User: The target is the BolA/IbaG family iron-sulfur metabolism protein from Buchnera aphidicola.

Target sequence: MKKIIKSLLLKAIPLKKVYIKGDDYHLIIIAIGKIFINKNERERQQKIYSPLKTLILSNKIHALTIETYSPKEWEEYEKKNKI

Starting antibody Fv, numbered sequentially along each chain: VH: QVQLVQSGAEVKKPGSSVKVSCKASGYSIIRYEMHWVRQAPGQGLEWIGYIYLVKDKIEYNQKFKDKATITADESTNTAYMELSSLRSEDTAVYYCARLSFYSSYWGQGTLVTVSS VL: DIQMTQSPSTLSASVGDRVTITCSASSSITFLHWYQQKPGKAPKLLIYTVSNLASGVPARFSGSGSGTEFTLTISSLQPDDFATYYCHQDNSAPYTFGQGTKVEVK

In silico complex, binder last:
């Protein structure tokens, strides 16, 4: 399931990186890309949601958390969490 | 299980302030936007703002920019909203809510009553 | 600010009726959500992004629309459906709600 989701996202969206965490009951998607610059969180989340809509509607994804970052936001996140 | 538990009802005098708490369990508050929404008696829902700790982001409805201060404490997994310079029209139920793209979790609401 | 206007403000209906509630936005939006609220309770998400049912929401609820005009439909009203319904947009801040539509027993 995680490999399928990663492939769908990278094929549909120009992302720098995608991390997929969690299990069959709760997936966490962390997406990094320049495409998120100057986008609000809802626009960002819709960009991730759209390629996965069929999987969500068919109940193949039970619970989904979407976190999006510009490359700059991700650098700042990494500094904060690697100390 | 995701749960949001808010502090109890408050009765305040005009000109005073109040700080409403929202303790989260079942998840870490740093990972999600935490929104605040109010509902005056017999009225509709009104968005106040949100905090998103992982991005160090706070956004306010301009109507409430000088009224509300939203904060959070990661160590206690608790969000806060402080209302200053209270007036009678600030009387409302105040909700915290975790709003994700396909689900929502709401606190039970905190009634703040402002009367002389 | 994007203003959200619901119609009707109050709707009287019987169990089994088809109920339609409309929501108009003052400018074009894509992120339109529907909430249900019962007295003394917090709102509950019914539909996200126009037409997607939230988890645990019965199939009798549906949403449609685009641009500035959106509709919530209850295909066969049940006793549990007497409540107030709000549309909500989070396209741009301030994230606004419609004024609400109260669905009450006829």
């Amino acid at each position: 399931m995680k490999k399928i989701i990663k492939s769908l996202l990278l094929k549909a969206i120009p992302l720098k990186k995608v991390y997929i965490k969690g299990d069959d009951y709760h997936l966490i998607i962390i997406a990094i890309g320049k495409i998120f610059i100057n986008k609000n969180e809802r626009e960002r989340q819709q960009k991730i949601y759209s390629p996965l809509k069929t999987l969500i509607l068919s109940n193949k994804i039970h619970a989904l958390t979407i976190e999006t970052y510009s490359p700059k936001e991700w650098e700042e996140y990494e500094k904060k969490n690697k100390i | 299980q995701v749960q949001l538990v808010q502090s109890g009802a408050e009765v305040k005098k005009p000109g005073s302030s109040v700080k409403v708490s929202c303790k989260a369990s079942g998840y870490s508050i740093i990972r999600y936007e935490m929104h605040w929404v109010r509902q005056a008696p017999g009225q509709g829902l009104e968005w106040i703002g949100y905090i998103y700790l992982v991005k160090d982001k706070i956004e306010y409805n301009q109507k409430f920019k000088d009224k509300a201060t939203i904060t959070a404490d990661e160590s206690t997994n608790t969000a806060y909203m402080e209302l200053s310079s209270l007036r009678s029209e600030d009387t409302a139920v105040y909700y915290c809510a975790r709003l994700s793209f396909y689900s929502s979790y709401w606190g039970q609401g905190t009634l703040v009553t402002v009367s002389s | 600010d994007i203003q959200m206007t619901q119609s009707p403000s109050t709707l009287s209906a019987s169990v089994g009726d088809r109920v339609t509630i409309t929501c108009s936005a003052s400018s074009s939006i894509t992120f339109l959500h529907w909430y249900q609220q019962k007295p003394g309770k917090a709102p509950k998400l019914l539909i996200y992004t126009v037409s997607n049912l939230a988890s645990g929401v019965p199939a009798r609820f549906s949403g449609s629309g685009s641009g500035t005009e959106f509709t919530l439909t209850i295909s066969s009203l049940q006793p549990d459906d007497f409540a107030t319904y709000y549309c909500h947009q989070d396209n741009s801040a301030p994230y606004t709600f419609g004024q609400g539509t109260k669905v009450e027993v006829k």

Expert: All structures and binding outcomes here are computational predictions, and none has been measured.

User: What happens with heavy Tyr52 to Phe in CDR-H2, together with light Phe31 to Arg in CDR-L1?

Expert: The pair is predicted to impair binding. It removes a hydroxyl and swaps a ring for a positive charge, but neither design docks reliably, so contacts cannot explain the result. The starting design remains the baseline.

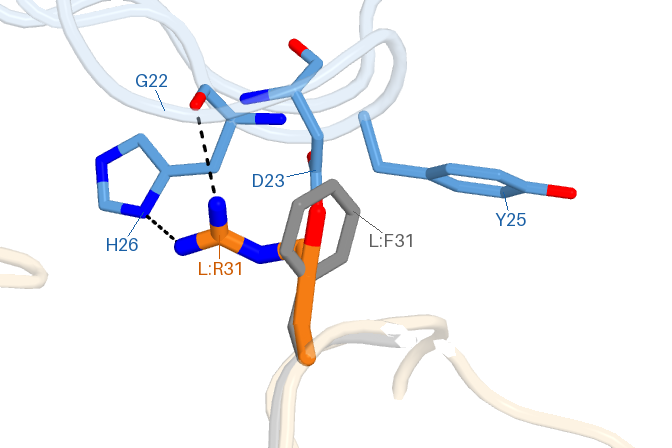
Light Phe31 to Arg near target Gly22, Asp23, Tyr25 and His26, with the old binder laid onto the new pose (old side chain gray, new orange, target blue). Here and below, any dashes link polar atoms that lie close in one sampled model; the description keeps to bonds found in a majority of the models.

User: And heavy Leu53 to Pro, in CDR-H2?

Expert: This is predicted to improve binding and becomes the baseline. The antibody now has a credible docking position, in which Pro53 only grazes target Lys80. Proline restricts the backbone, so it may help by shaping the loop for its neighbors.

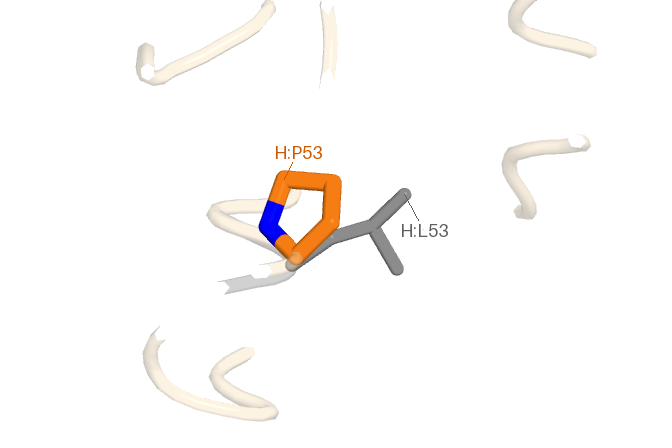
Heavy Leu53 to Pro, with no target residue near enough to draw.

User: What about heavy Leu99 to Ile and Phe101 to Lys in CDR-H3, plus light Tyr48 to Asp in the framework?

Expert: Affinity is expected to fall sharply. In the baseline, the Leu99 backbone hydrogen-bonds to target Arg42, Phe101 rests against target Gln45, Gln46 and Tyr49, and Tyr48 packs and hydrogen-bonds with that same tyrosine. The candidate has no dependable pose. Replacing rings with charges probably spoils packing on this helix, though the substitutions cannot be judged separately.

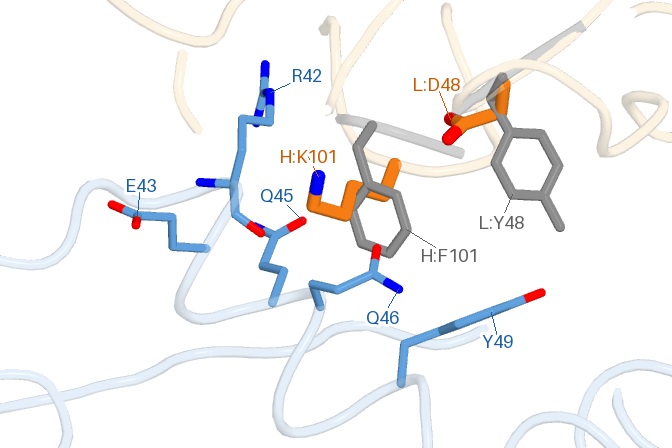
Heavy Phe101 to Lys and light Tyr48 to Asp, laid onto the earlier pose near target Arg42, Gln45, Gln46 and Tyr49.

User: How does heavy Ser100 to Asn in CDR-H3 fare with light Phe31 to Tyr and light Asn52 to Gln in CDR-L2?

Expert: They are predicted to impair binding. Ser100 had brushed target Arg42 and Gln45, Phe31 had packed against target Arg42, Glu43 and Gln46, and Asn52 had hydrogen-bonded to target Lys53. Each replacement is larger, so crowding is possible, but the new placement is too uncertain to tell.

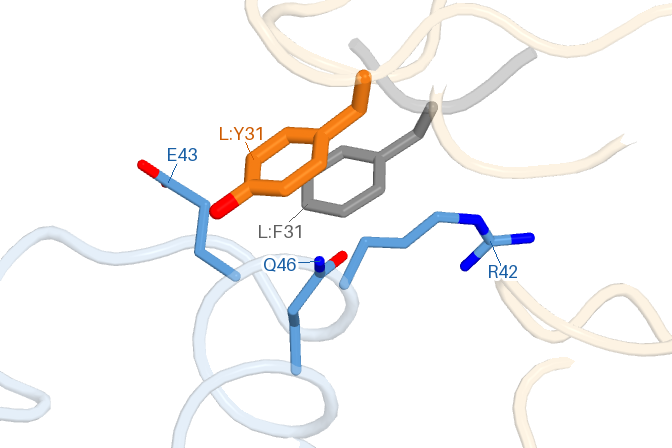
Light Phe31 to Tyr beside target Arg42, Glu43 and Gln46.

User: Suppose heavy Tyr102 goes to Ala in CDR-H3 and light Phe31 to Trp?

Expert: That is expected to reduce affinity greatly, and docking becomes unreliable. Alanine cannot reproduce the tyrosine's reach to the backbone of target Leu64, where it made a hydrogen bond. Tryptophan may also be too bulky for the phenylalanine's place on the helix.

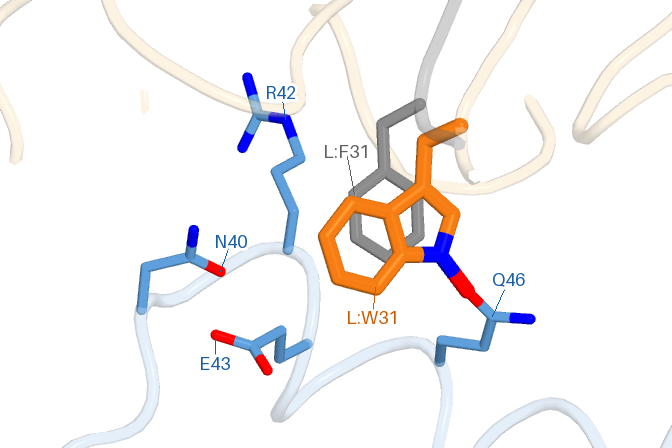
Light Phe31 to Trp beside target Asn40, Arg42, Glu43 and Gln46.

User: What does heavy Tyr52 to His do alone?

Expert: It is predicted to impair binding. Tyr52 lies against target Glu41, whereas the histidine candidate finds no convincing pose. The smaller, more polar ring may cover that glutamate less well.

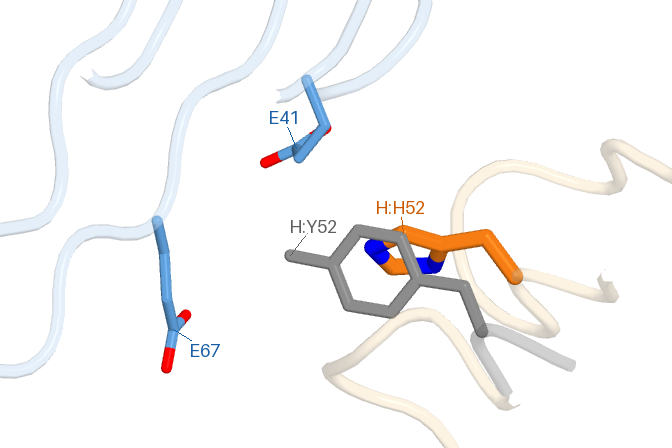
Heavy Tyr52 to His near target Glu41 and Glu67.

User: And heavy Glu33 to Asn in CDR-H1, heavy Lys55 to His in CDR-H2, and light Tyr48 to Val?

Expert: Together they are predicted to impair binding severely. Glu33 had a salt bridge to target Arg42. Lys55 had salt bridges to target Glu41 and Glu73, a hydrogen bond to the Thr68 backbone, and packing against Tyr69. Both also sat near like charges, but losing their pairings, along with the Tyr48 ring, plausibly outweighs any relief. No trustworthy pose remains.

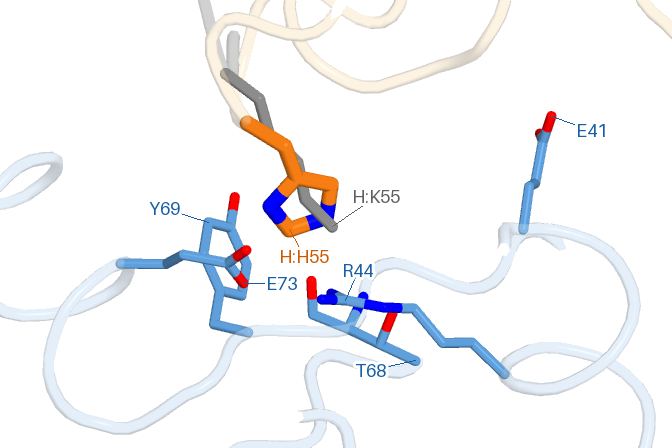
Heavy Lys55 to His among target Glu41, Arg44, Thr68, Tyr69 and Glu73.

User: What about heavy Tyr32 to His in CDR-H1, with heavy Tyr52 to Arg?

Expert: This candidate is expected to reduce affinity. Tyr32 had packed and hydrogen-bonded with target Thr65, on a strand. Arginine could in principle pair with target Glu41, but no reliable pose supports that, and either substitution could be responsible.

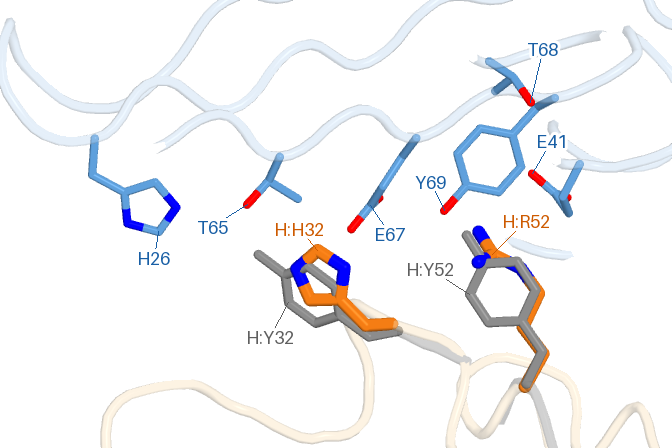
Heavy Tyr52 to Arg and Tyr32 to His, laid onto the earlier pose near target Glu41, Thr65 and Glu67.

User: And heavy Tyr102 to Val by itself?

Expert: A large loss of affinity is predicted, with docking left uncertain. Valine is short and has no hydroxyl to offer the backbone of target Leu64. This lone substitution points to Tyr102 as an anchor, though it does not separate the ring's contribution from the hydroxyl's.

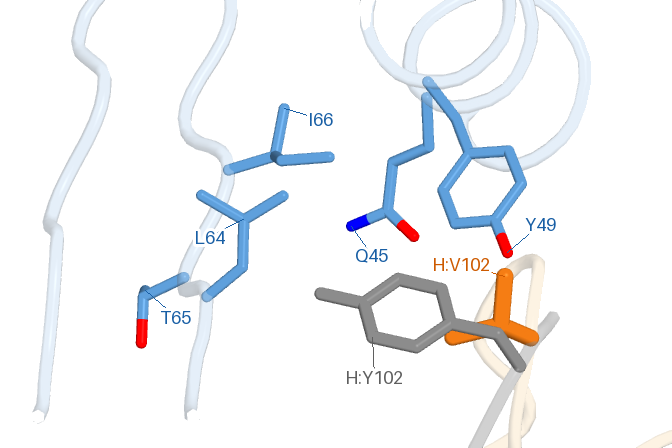
Heavy Tyr102 to Val near target Gln45, Tyr49 and Leu64.

User: How about heavy Tyr52 to Phe, Leu99 to Ile and Phe101 to Pro?

Expert: The combination is predicted to impair binding. These positions had contacted target Glu41, Arg42 and the Gln45, Gln46 and Tyr49 patch, and the candidate cannot be placed with confidence. Proline removes an aromatic surface and may distort CDR-H3, but its share is unknown.

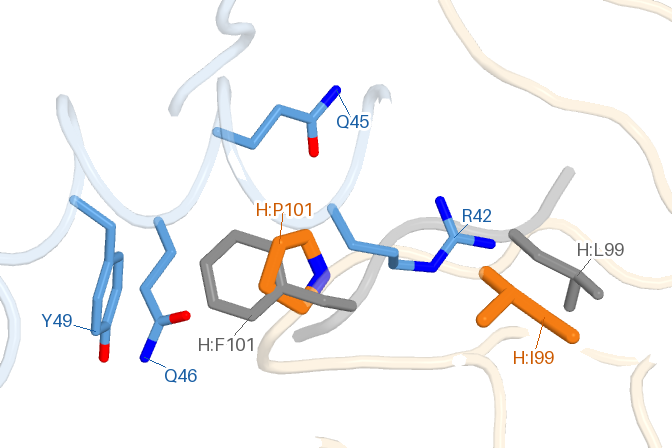
Heavy Phe101 to Pro and Leu99 to Ile near target Arg42, Gln45, Gln46 and Tyr49.

User: What follows from heavy Ser28 to Thr and Tyr32 to Asn, both in CDR-H1?

Expert: They are expected to enhance affinity greatly, and both enter the baseline. Thr28 lightly touches target His26, where serine had no lasting contact. Asn32 keeps the hydrogen bond and packing with target Thr65.

Nearby, heavy Tyr27 gains packing on target His26, heavy Val54 on Glu67, and heavy Arg98 hydrogen-bonds to the Leu64 backbone. Heavy Arg31 loses its packing on Glu67, and Lys55 its salt bridge to Glu73. The smaller asparagine may let the loops settle against the target's strands, but neither substitution is tested alone.

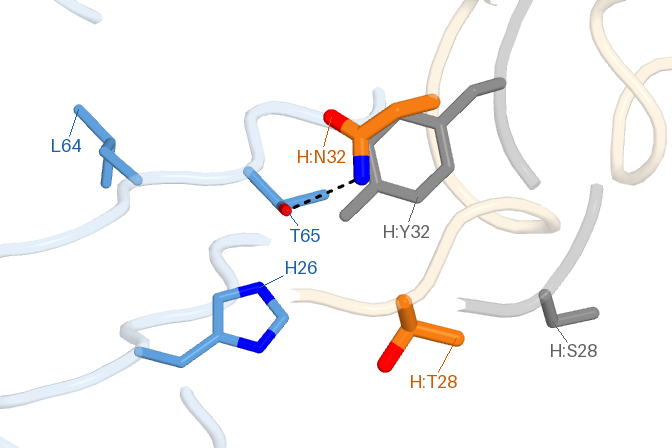
Heavy Tyr32 to Asn and Ser28 to Thr near target His26, Leu64 and Thr65.

User: And heavy Ile29 to Leu in CDR-H1, heavy Asp56 to Glu in CDR-H2, and light Ala93 to Val in CDR-L3?

Expert: These are predicted to improve binding, and all are carried forward. Glu56 keeps the salt bridge to target Lys80 and, being longer, also packs against it. Positions 29 and 93 make no persistent target contact before or after. Glutamate offers the most visible explanation, though the others could act indirectly.

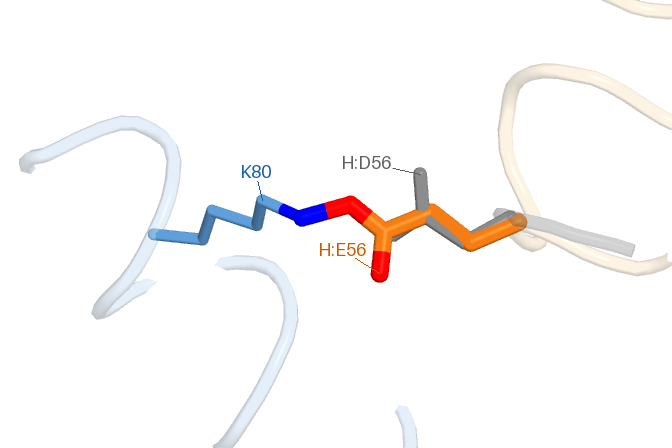
Heavy Asp56 to Glu beside target Lys80.

User: What does light Phe31 to Leu do?

Expert: It is expected to reduce affinity. Leucine still meets target Arg42 but loses Glu43 and Gln46. Heavy His35 gains a hydrogen bond to Arg42, while heavy Phe101 loses its backbone hydrogen bond to Gln45. The flat phenyl ring seems to span this helix better than a branched chain.

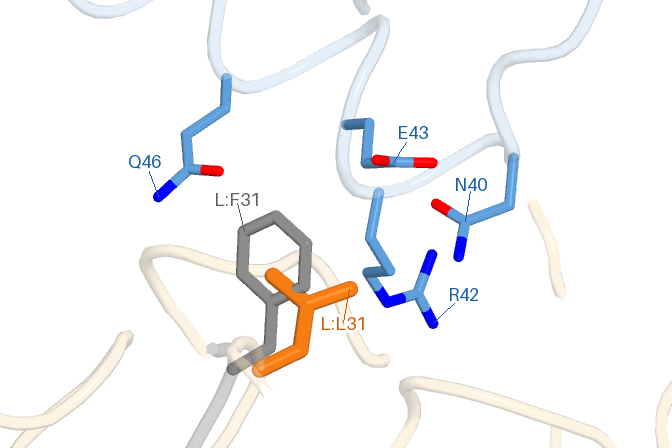
Light Phe31 to Leu beside target Asn40, Arg42, Glu43 and Gln46.

User: And heavy Asn32 to Gly?

Expert: This is predicted to impair binding substantially. Glycine gives up the hydrogen bond and packing with target Thr65, and heavy Val54 loses contact with target Glu67 and Tyr77. New hydrogen bonds from heavy Arg98 to Thr65 and light Asn52 to Lys53 do not appear to compensate. Position 32 seems to need a side chain, and glycine may also loosen the loop.

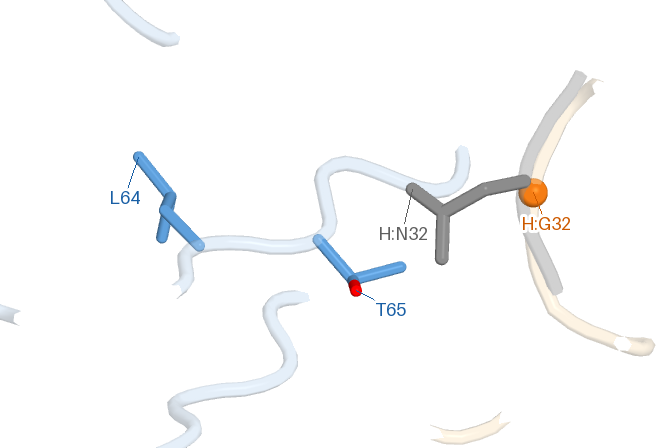
Heavy Asn32 to Gly near target Leu64 and Thr65.

User: What about light Tyr48 to Phe?

Expert: Predicted binding is essentially unchanged, so the baseline stays. In this baseline Tyr48 only skims target Tyr49 and Lys53, and phenylalanine packs against Tyr49. The hydroxyl looks dispensable here.

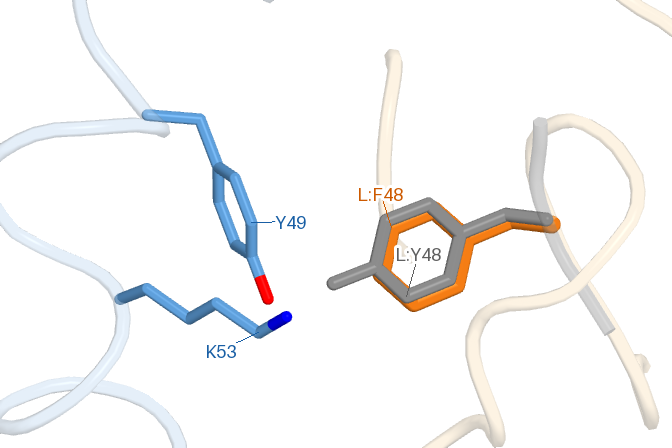
Light Tyr48 to Phe near target Tyr49 and Lys53.

User: And light Tyr95 to Gln, in CDR-L3?

Expert: Affinity is expected to stay about level, and the substitution is not kept. Both side chains make only glancing contact with target Arg42, which suggests the ring contributes little.

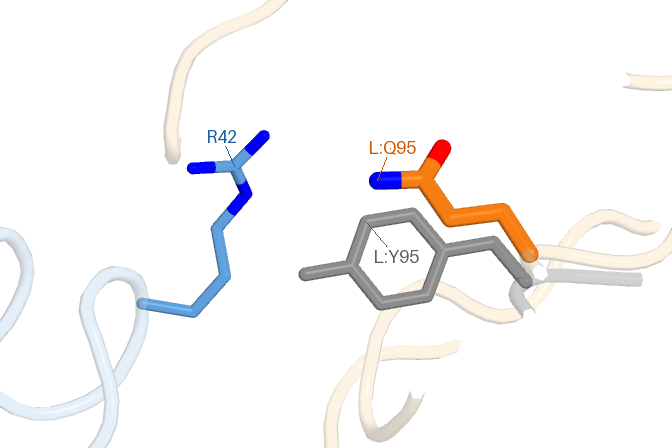
Light Tyr95 to Gln near target Arg42.

User: How does heavy Thr28 to Gly fare with heavy Tyr102 to Lys?

Expert: The pair is expected to reduce affinity steeply, leaving no reliable pose. Thr28 was only in light contact with target His26, but Tyr102 packed against target Tyr49 and Leu64 and hydrogen-bonded to the Leu64 backbone. A charged, flexible lysine probably suits that hydrophobic spot poorly, although the glycine may contribute.

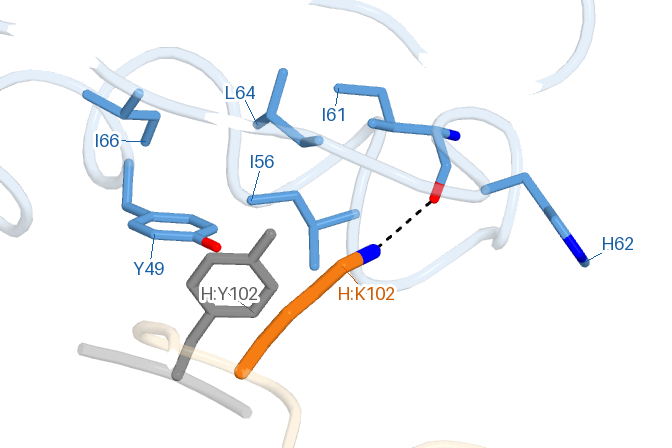
Heavy Tyr102 to Lys among target Tyr49, Ile56, Ile61, Leu64 and Ile66.

User: And light Asn52 to Gln alone?

Expert: It is predicted to leave binding much the same and is not adopted. Glutamine hydrogen-bonds to target Lys53, which asparagine hardly reaches in this baseline. Such a bond may gain little if it merely replaces bonds to water.

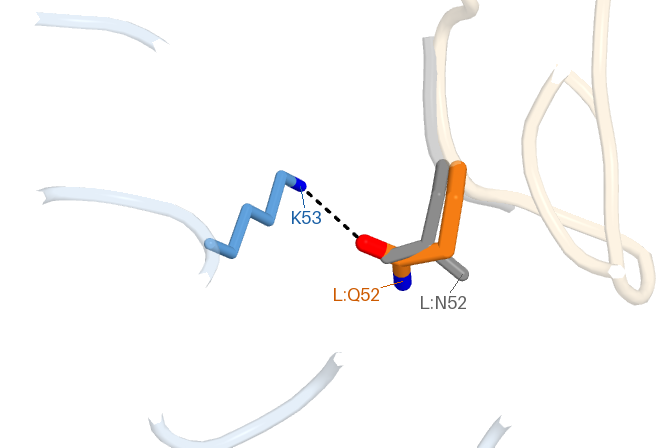
Light Asn52 to Gln beside target Lys53.

User: Which design comes out best, and what does this target want?

Expert: The best carries heavy Ser28 to Thr, Ile29 to Leu, Tyr32 to Asn, Leu53 to Pro and Asp56 to Glu, plus light Ala93 to Val. It is predicted to bind far better than the start, with a confidently modelled interface.

Final sequence: VH: QVQLVQSGAEVKKPGSSVKVSCKASGYTLIRNEMHWVRQAPGQGLEWIGYIYPVKEKIEYNQKFKDKATITADESTNTAYMELSSLRSEDTAVYYCARLSFYSSYWGQGTLVTVSS VL: DIQMTQSPSTLSASVGDRVTITCSASSSITFLHWYQQKPGKAPKLLIYTVSNLASGVPARFSGSGSGTEFTLTISSLQPDDFATYYCHQDNSVPYTFGQGTKVEVK

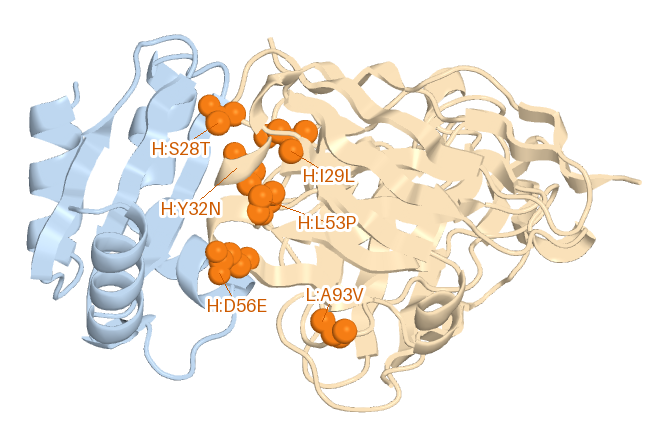
The final complex, with the target pale blue, the binder pale orange, and side chains differing from the start as orange spheres.

On the target's helical face, the predictions favor aromatic side chains: light Phe31 across Arg42, Glu43 and Gln46, heavy Tyr52 against Glu41, heavy Phe101 over Gln45, Gln46 and Tyr49, and heavy Tyr102 between Tyr49 and Leu64.

Along the strands, they favor hydrogen-bonding groups: a compact asparagine at heavy 32 for Thr65, heavy Arg98 and Tyr102 for the Leu64 backbone, and heavy Lys55 for the Thr68 backbone. Proline at heavy 53 seems to support the arrangement. Complementary charges complete it, with heavy Glu33 and light Asp90 at target Arg42, heavy Arg31 at Glu67, and heavy Glu56 at Lys80, though none of these pairings is tested alone.

The predictions disfavor shrinking the aromatic anchors or removing the side chain at heavy 32, and candidates that put charges in place of those rings also fare poorly. Light 48, 52 and 95 tolerate the single substitutions tried, with no predicted gain.